# Designing a minibinder against a bacterial glyoxalase-family protein

A tryptophan offers its broad aromatic ring from one of the strands of our target, a bacterial glyoxalase/bleomycin resistance protein/dioxygenase. The surrounding surface mixes greasy side chains with serines and a few charges.

Target sequence: MELGAFSVSLSVSNIEKSKVFYQKLGFEIVGGDQSQNWLILRNGDHSIGLFQGMFEGNIMTFNPGWSSKCQPLESYTDVRELLKEFEAQGVNIIQESISGESGPSSFSIKDPDGNSILIDQHV

Starting binder sequence: GVTKEEVEKMLEEVRKELAKVKAPEEIYNLFSTAVMIHQENDGDEELNEEILGMIQRIRKEIKKQ

Folding the sequences together gives this model.
Amino acid sequence: MELGAFSVSLSVSNIEKSKVFYQKLGFEIVGGDQSQNWLILRNGDHSIGLFQGMFEGNIMTFNPGWSSKCQPLESYTDVRELLKEFEAQGVNIIQESISGESGPSSFSIKDPDGNSILIDQHV
Amino acid sequence: GVTKEEVEKMLEEVRKELAKVKAPEEIYNLFSTAVMIHQENDGDEELNEEILGMIQRIRKEIKKQ
Repeated sequence: MELGAFSVSLSVSNIEKSKVFYQKLGFEIVGGDQSQNWLILRNGDHSIGLFQGMFEGNIMTFNPGWSSKCQPLESYTDVRELLKEFEAQGVNIIQESISGESGPSSFSIKDPDGNSILIDQHV
Repeated sequence: GVTKEEVEKMLEEVRKELAKVKAPEEIYNLFSTAVMIHQENDGDEELNEEILGMIQRIRKEIKKQ
């Protein structure tokens, strides 16, 4: 069972300071708009988002059907199958936005410590 | 102001629109973040306005396709 590409959205108090920090770690800006308080950074296969003032805590996101380089996969576990499996395993589904029998859809869960996880399929 | 229900409808519309194009990676990351902010929003009207801004940014990119 594969979850797809992984990224994290970080809640930051000072996006300029955070940007400079992650650039020291070798991350590069690949998107976003700092004047609108969000940036997407990448180092190799590792993607992080910096978001100032939009949420508390951090959000882990998995993208079924995408490789770590955000390229469509020929074979993957559809988000609807993941939802069914997680329900069968007793995972508490917080919210879902499932549309149709195929294609993009999402659902969210929280781990036992309240960390937010979004399963968001774009394909 | 815009309600949580209206934001949810707009996000569903944007998801369908986004599925028809190939946008830059950061647009999908922005969309995913907007979805999660919306799902965790407990009626904060200012957060609804922030999500609308994200939606407008995404739609602008979609129109380039």

The binder has 65 residues and three helices. Helix 2 lies across the target's strands, touching that tryptophan, Trp38, with helices 1 and 3 contributing alongside. Each design applies one or more swaps to the best design so far. All structures and outcomes here are model predictions, and none comes from an experiment.

1. In the model, does Met36Ile/Glu40Asn tighten or loosen the complex? Result: Neither; predicted binding is about the same, and the starting design stays. On helix 2, Ile36 still meets the target's Ile59 and Leu118 but no longer reaches Ser108 or Ile117. Neutral Asn40 keeps the hydrogen bond to target Ser116 and gives up the salt bridge to Lys110, which seems dispensable in this pairing.

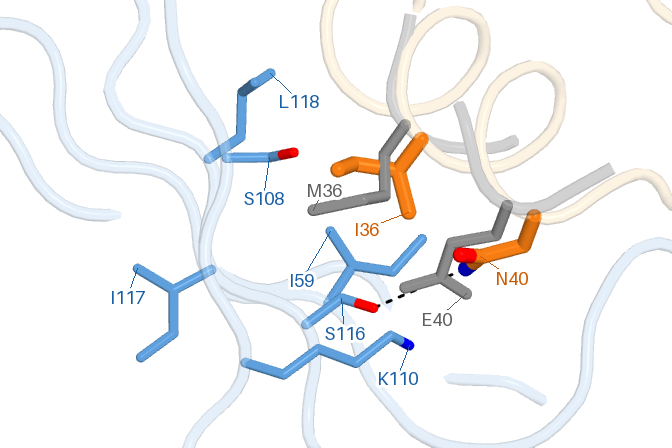
Met36Ile/Glu40Asn near target Ile59, Lys110, Ser116 and Leu118, with old side chains gray, new ones orange and target residues blue. Only one of the repeated predictions is pictured each time, with dashes for its possible hydrogen bonds; the text follows the consensus of the predictions, so the two can differ.

2. Does Lys16Arg improve predicted binding? Result: No, it's roughly neutral, and it isn't carried forward. Lys16 on helix 1 only grazes target Ser99, and arginine finds no lasting partner. Elsewhere, binder Asn29 gains a hydrogen bond to target Ser47, with no evident benefit.

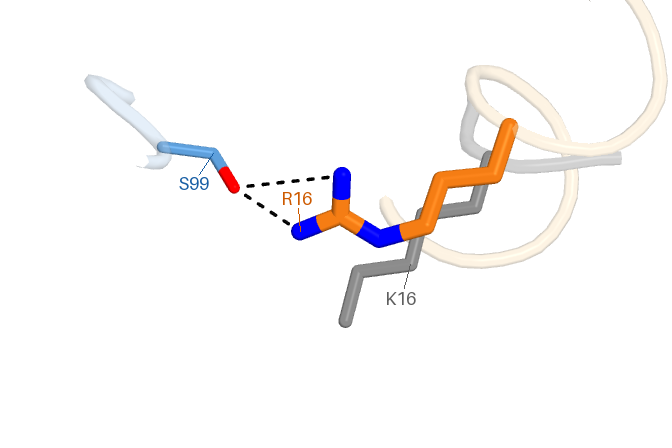
Lys16Arg near target Ser99.

3. Would you keep Leu30Met/Glu40Tyr or drop it? Result: Drop it; predicted binding suffers. Leu30 on helix 2 rests against target Trp38, while Glu40 pairs with target Lys110. The variant cannot be placed reliably, so the cost could come from the floppier methionine, the bulky uncharged tyrosine, or both.

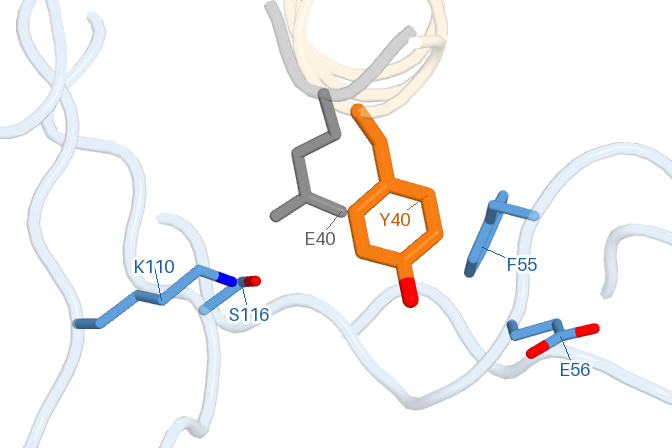
Glu40Tyr, overlaid on the earlier pose, near target Phe55, Lys110 and Ser116.

4. I need a binder at least as good as the best design so far. Does Arg15Gln clear that bar? Result: No, it is predicted to fall far short. From helix 1, Arg15 lies against the target's Pro104 and Ser105, hydrogen-bonds to Ser106 and forms a salt bridge with Asp120. Glutamine has neither the charge nor the reach, which may be why no dependable pose emerges.

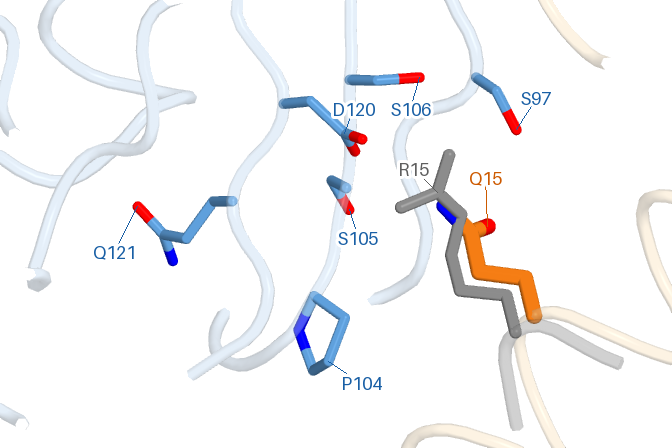
Arg15Gln near target Pro104, Ser106 and Asp120.

5. Does Glu12Tyr/Glu26Met/Thr33Met tighten or loosen the modelled complex? Result: It loosens it. Before the swaps, Glu12 on helix 1 hydrogen-bonds to target Ser97. On helix 2, Glu26 touches target Trp38 and Ile40, and Thr33 hydrogen-bonds to target Ser9. Methionine lacks threonine's hydroxyl, but with three swaps and an uncertain pose, the cause stays open.

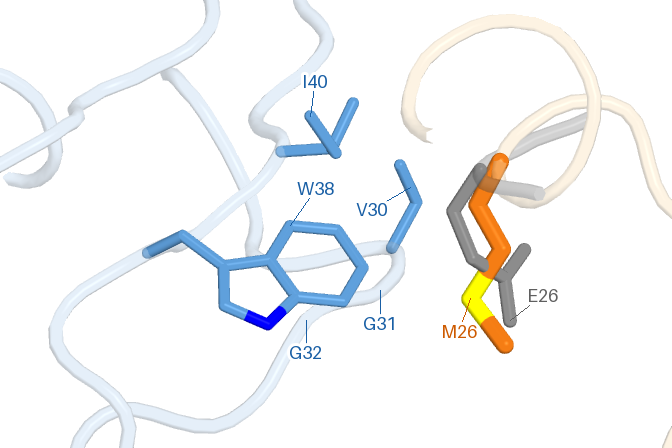
Glu26Met near target Gly31, Trp38 and Ile40.

6. Is Tyr28Thr/Met54Ile expected to improve binding? Result: No, it makes predicted binding worse. Tyr28 on helix 2 leans on target Trp66 and His122, and binder Met54 on helix 3 meets the target's Phe51 and its own Met54. The shorter, branched replacements may not reach these partners, though the model gives no trustworthy structure to check.

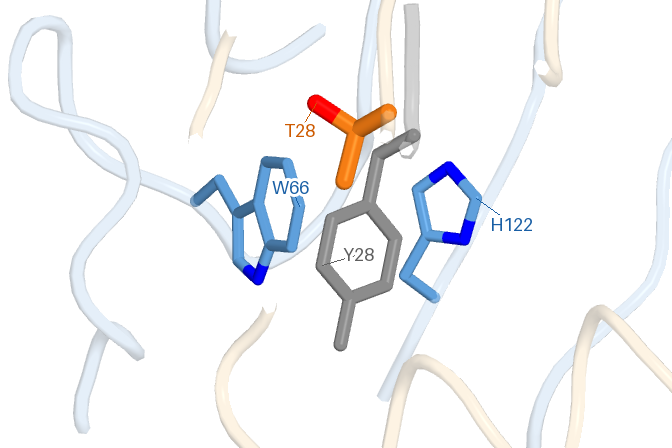
Tyr28Thr near target Trp66 and His122.

7. Would you keep or drop Arg15Tyr? Result: Drop it; predicted binding suffers badly. Tyrosine is large but cannot reproduce arginine's salt bridge to target Asp120, and the binder's placement becomes uncertain. Since glutamine also fails, charge and reach probably matter here more than bulk.

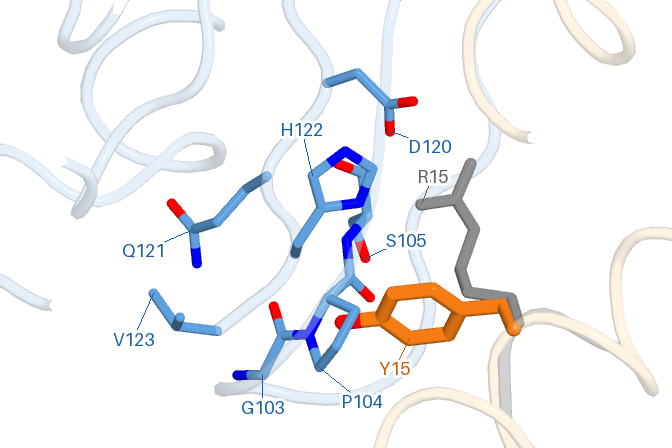
Arg15Tyr, overlaid on the earlier pose, near target Pro104, Asp120 and His122.

8. Does Arg15Gln/Ala19Pro/Phe31Asp at least match the best design so far? Result: No, predicted binding falls far short. Arg15Gln is already costly alone. Proline may also distort helix 1 where Ala19 touches target Pro104, and aspartate removes the helix 2 ring that meets target His122. Without a reliable pose, any added harm is conjecture.

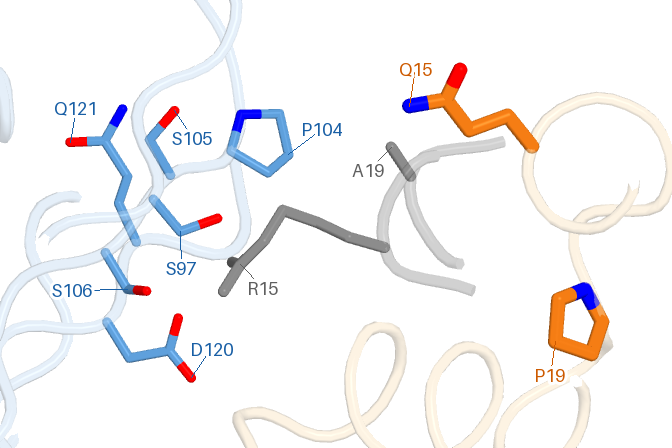
Arg15Gln/Ala19Pro, overlaid on the earlier pose, near target Pro104, Ser106 and Asp120.

9. In the model, does Arg57Tyr tighten or loosen the complex? Result: It tightens the modelled complex, giving a new best design so far. Arg57 on helix 3 only brushes target Trp38. Tyrosine settles against both Trp38 and Gly32 of the target and hydrogen-bonds to the glycine's backbone. A ring tipped with a hydroxyl seems well suited to an aromatic surface beside exposed backbone.

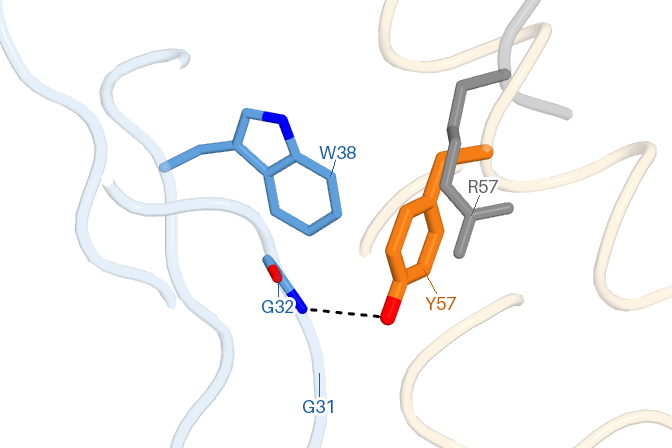
Arg57Tyr near target Gly31, Gly32 and Trp38.

10. Does Glu25Arg/Leu30Lys/Phe31Glu improve predicted binding? Result: No, it makes it much worse. Glu25 on helix 2 pairs with target Arg42, which an arginine would tend to repel. The other swaps put charges where Leu30 meets target Trp38 and Phe51 and where Phe31 meets target His122. Any of these could hurt, and the pose is too uncertain to say which.

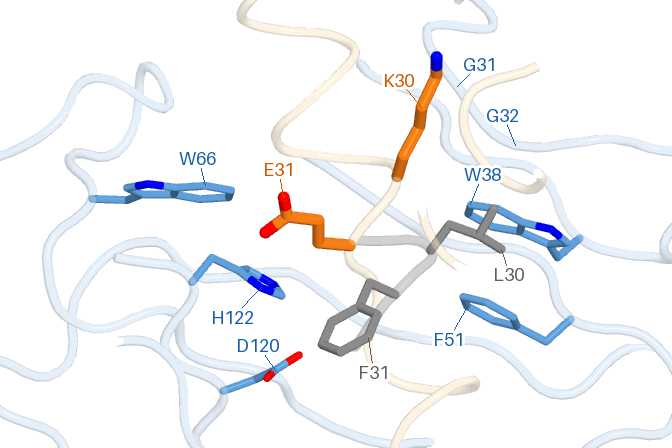
Leu30Lys/Phe31Glu near target Trp38, Phe51 and His122.

11. Would you keep Glu26Tyr/Asn29His or drop it? Result: Keep it; predicted binding improves greatly, and both swaps carry forward. On helix 2, His29 retains asparagine's hydrogen bond to target Ser47, adds bonds to the target's Ser9 and Val8 backbone, and nestles against its Ser7, Ile40 and Ile48. Tyr26 adds contact with target Gly31. The richer polar network may outweigh binder Glu25's lost salt bridge to target Arg42, but neither swap is tested alone.

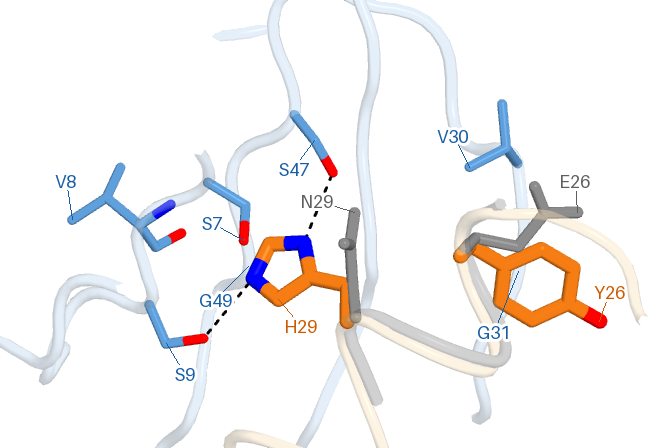
Glu26Tyr/Asn29His near target Val8, Ser9, Val30, Gly31 and Ser47.

12. Does Met54Leu clear the bar set by the best design so far? Result: No, it is predicted to fall far short. Methionine touches the target's Phe51 and Met54, whereas leucine meets its Trp38, with the binder sitting differently. The branched side chain may fit the earlier arrangement poorly, at least in this sequence.

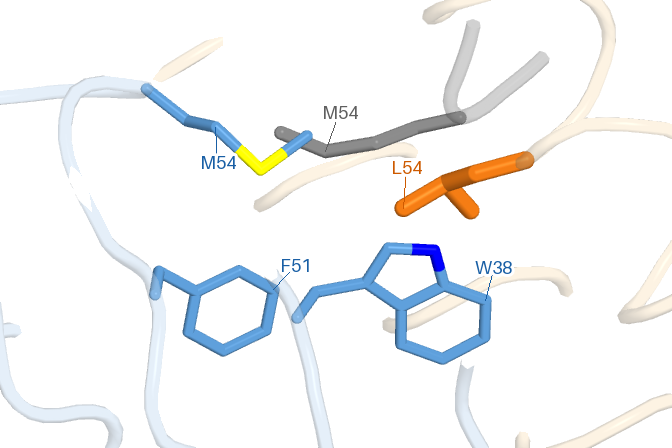
Binder swap Met54Leu near target Trp38, Phe51 and Met54.

13. Does Glu40Leu tighten or loosen the computed complex? Result: It loosens it sharply. Leucine can bond with neither Lys110 nor Ser116 of the target, and the binder shifts so that Leu40 lands by target Cys70. Asparagine is tolerated in design 1 and tyrosine is part of a loss in design 3, suggesting that position 40 suits a modestly sized polar group.

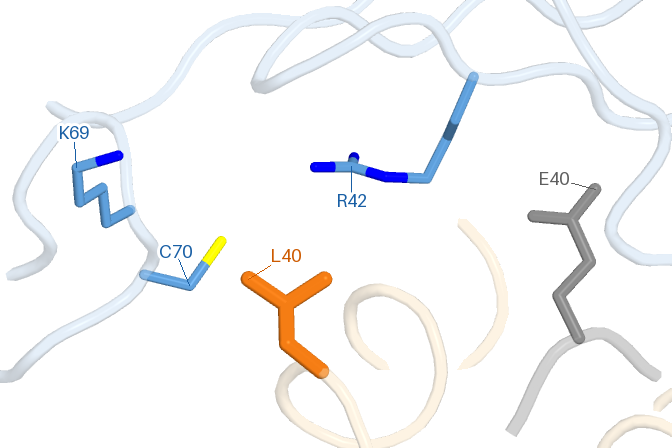
Glu40Leu, with the old binder overlaid on the new pose, near target Arg42, Lys69 and Cys70.

14. Does Glu25Ile/Tyr26His/Ser32Lys improve binding in the model? Result: No, predicted binding is far worse. Ile25 and His26 both keep touching the target. In mid-helix 2, however, Lys32 trades serine's hydrogen bond to target Asp120 for one to Asn63. Binder Arg15 and Gln39 lose hydrogen bonds, and binder Val35 leaves target Leu118, hinting that the long lysine crowds the interface.

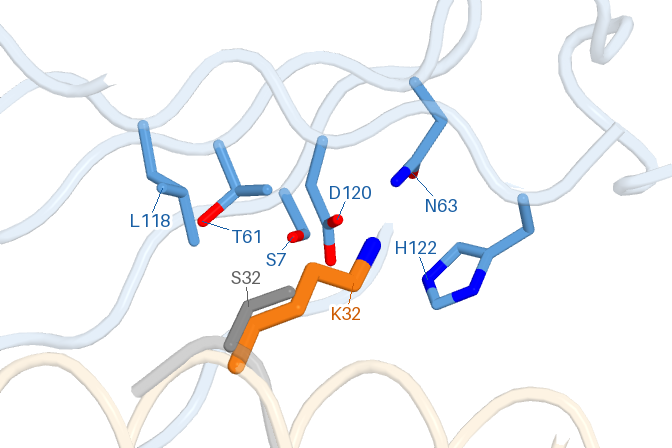
Ser32Lys near target Thr61, Asn63, Leu118 and Asp120.

15. Is Ser32Leu one to keep or drop? Result: Drop it; predicted binding suffers heavily. Leucine touches target Asp120 but cannot hydrogen-bond to it, and binder Arg15, Val35 and Gln39 lose the same contacts as in design 14. This lone swap supports the idea that position 32 needs a small, polar side chain.

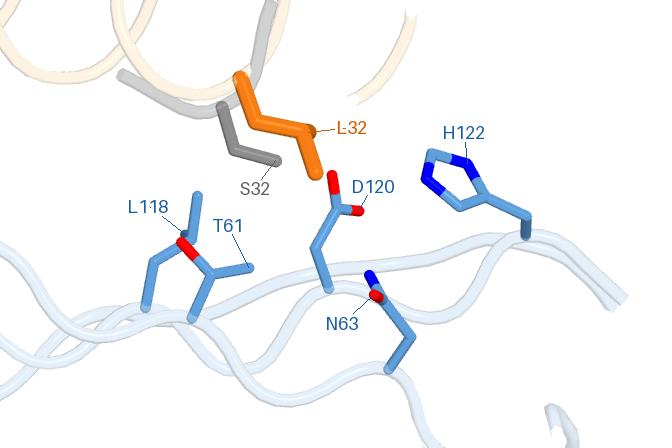
Ser32Leu near target Leu118, Asp120 and His122.

16. Is Tyr26Glu/His29Gln at least as good as the best design so far? Result: Yes, it roughly matches it in predicted binding, without replacing it. Gln29 makes histidine's hydrogen bonds to the target's Ser9, Ser47 and Val8 backbone. Position 26 is back to glutamate, which suggests that this network matters more than the tyrosine.

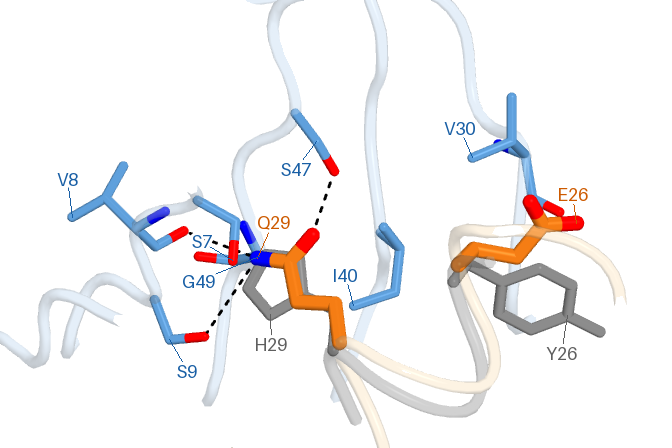
Tyr26Glu/His29Gln near target Val8, Ser9, Val30, Ile40 and Ser47.

17. In the model, does Phe31His/Met36Ile/Met54Leu tighten or loosen the complex? Result: It tightens the modelled complex, and all three swaps carry forward. His31 loses phenylalanine's contact with target His122, Ile36 stays on target Ile59 and Leu118, and Leu54 moves to target Trp38. Binder Arg15 even loses its bonds to target Ser106 and Asp120. These contacts don't explain the gain. Met54Leu does badly alone, so its effect apparently depends on the accompanying swaps.

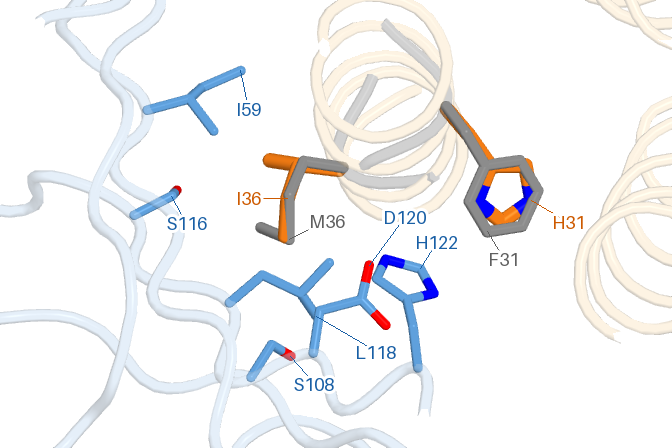
Phe31His/Met36Ile near target Ile59, Leu118 and His122.

18. Does His29Phe/Thr33Tyr/Tyr57Gln improve predicted binding? Result: No, it makes it far worse. Phenylalanine cannot form histidine's hydrogen bonds, and Tyr33 loses threonine's bond to target Ser9. Gln57 bonds to target Gln36 and Trp38 but lets go of Gly32. Stripping polar partners from the target's strands is a plausible cause, though no swap is isolated.

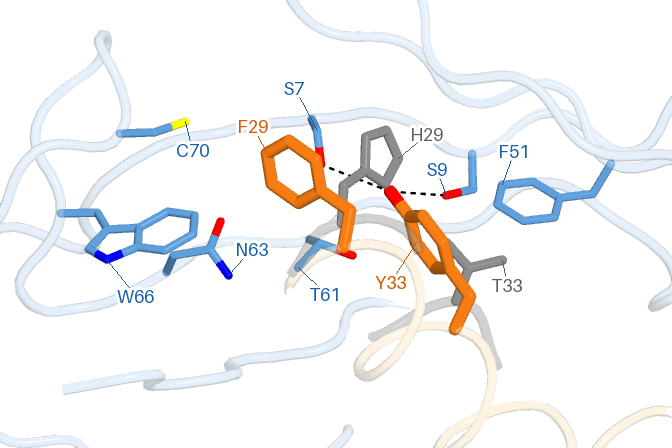
His29Phe/Thr33Tyr near target Ser7, Ser9, Phe51 and Trp66.

19. Would you keep Glu25Trp/Tyr26Val/Gln39Ser or drop it? Result: Drop it; predicted binding suffers. Trp25 spreads over the target's Ala5, Arg42, Trp66 and Cys70, but Val26 no longer touches target Gly31. Ser39, late in helix 2, loses the hydrogen bond to target Ser108 and hardly reaches target Gln95. The added bulk apparently doesn't make up for the shortened side chains.

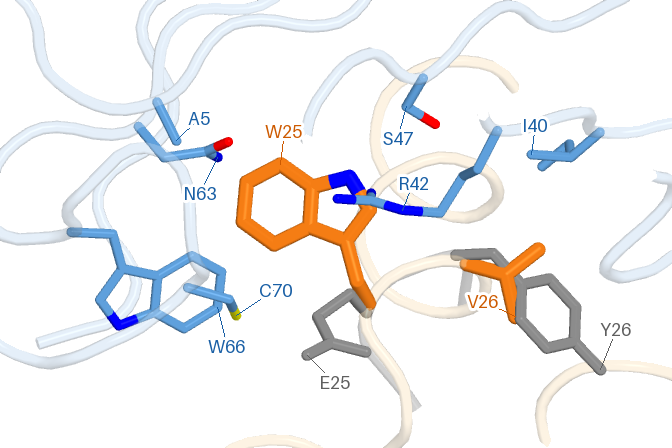
Glu25Trp/Tyr26Val near target Ile40, Arg42, Trp66 and Cys70.

The best overall is design 17, which carries Glu26Tyr/Asn29His/Phe31His/Met36Ile/Met54Leu/Arg57Tyr. It is predicted to bind far better than the start, and the model is confident in its interface.

Final sequence: GVTKEEVEKMLEEVRKELAKVKAPEYIYHLHSTAVIIHQENDGDEELNEEILGLIQYIRKEIKKQ

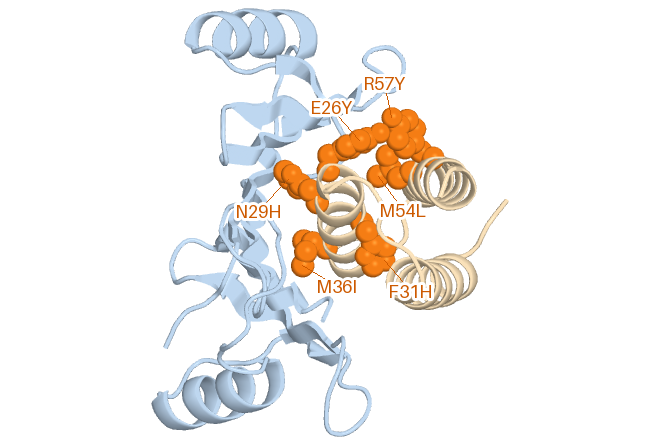
The whole final complex, with the target pale blue, the binder pale orange and side chains that differ from the start as orange spheres.

What does this target want from a binder? The predictions favor a helix with a polar center. Histidine or glutamine at binder position 29 bonds to the target's Ser9, Ser47 and Val8 backbone, while the binder's small Ser32 and Thr33 bond to target Asp120 and Ser9, respectively. Farther along, the model favors Gln39 reaching target Ser108, and glutamate or asparagine at 40 reaching target Ser116.

Around that center, the predictions favor hydrophobic and aromatic side chains: Tyr57 and Leu30 on target Trp38, Tyr28 on target Trp66 and His122, and isoleucine or methionine at 36 on target Ile59 and Leu118. The choice at binder position 54 depends on context, and the evidence for positions 28, 30, 33 and 39 comes only from combined swaps.

The predictions argue against bulk at 32, leucine at 40 and, less certainly, charges at 30 and 31 or a nonpolar ring at 29. They also favor keeping binder Arg15, whose replacement is costly in the starting design, although its bonds are absent from the final model.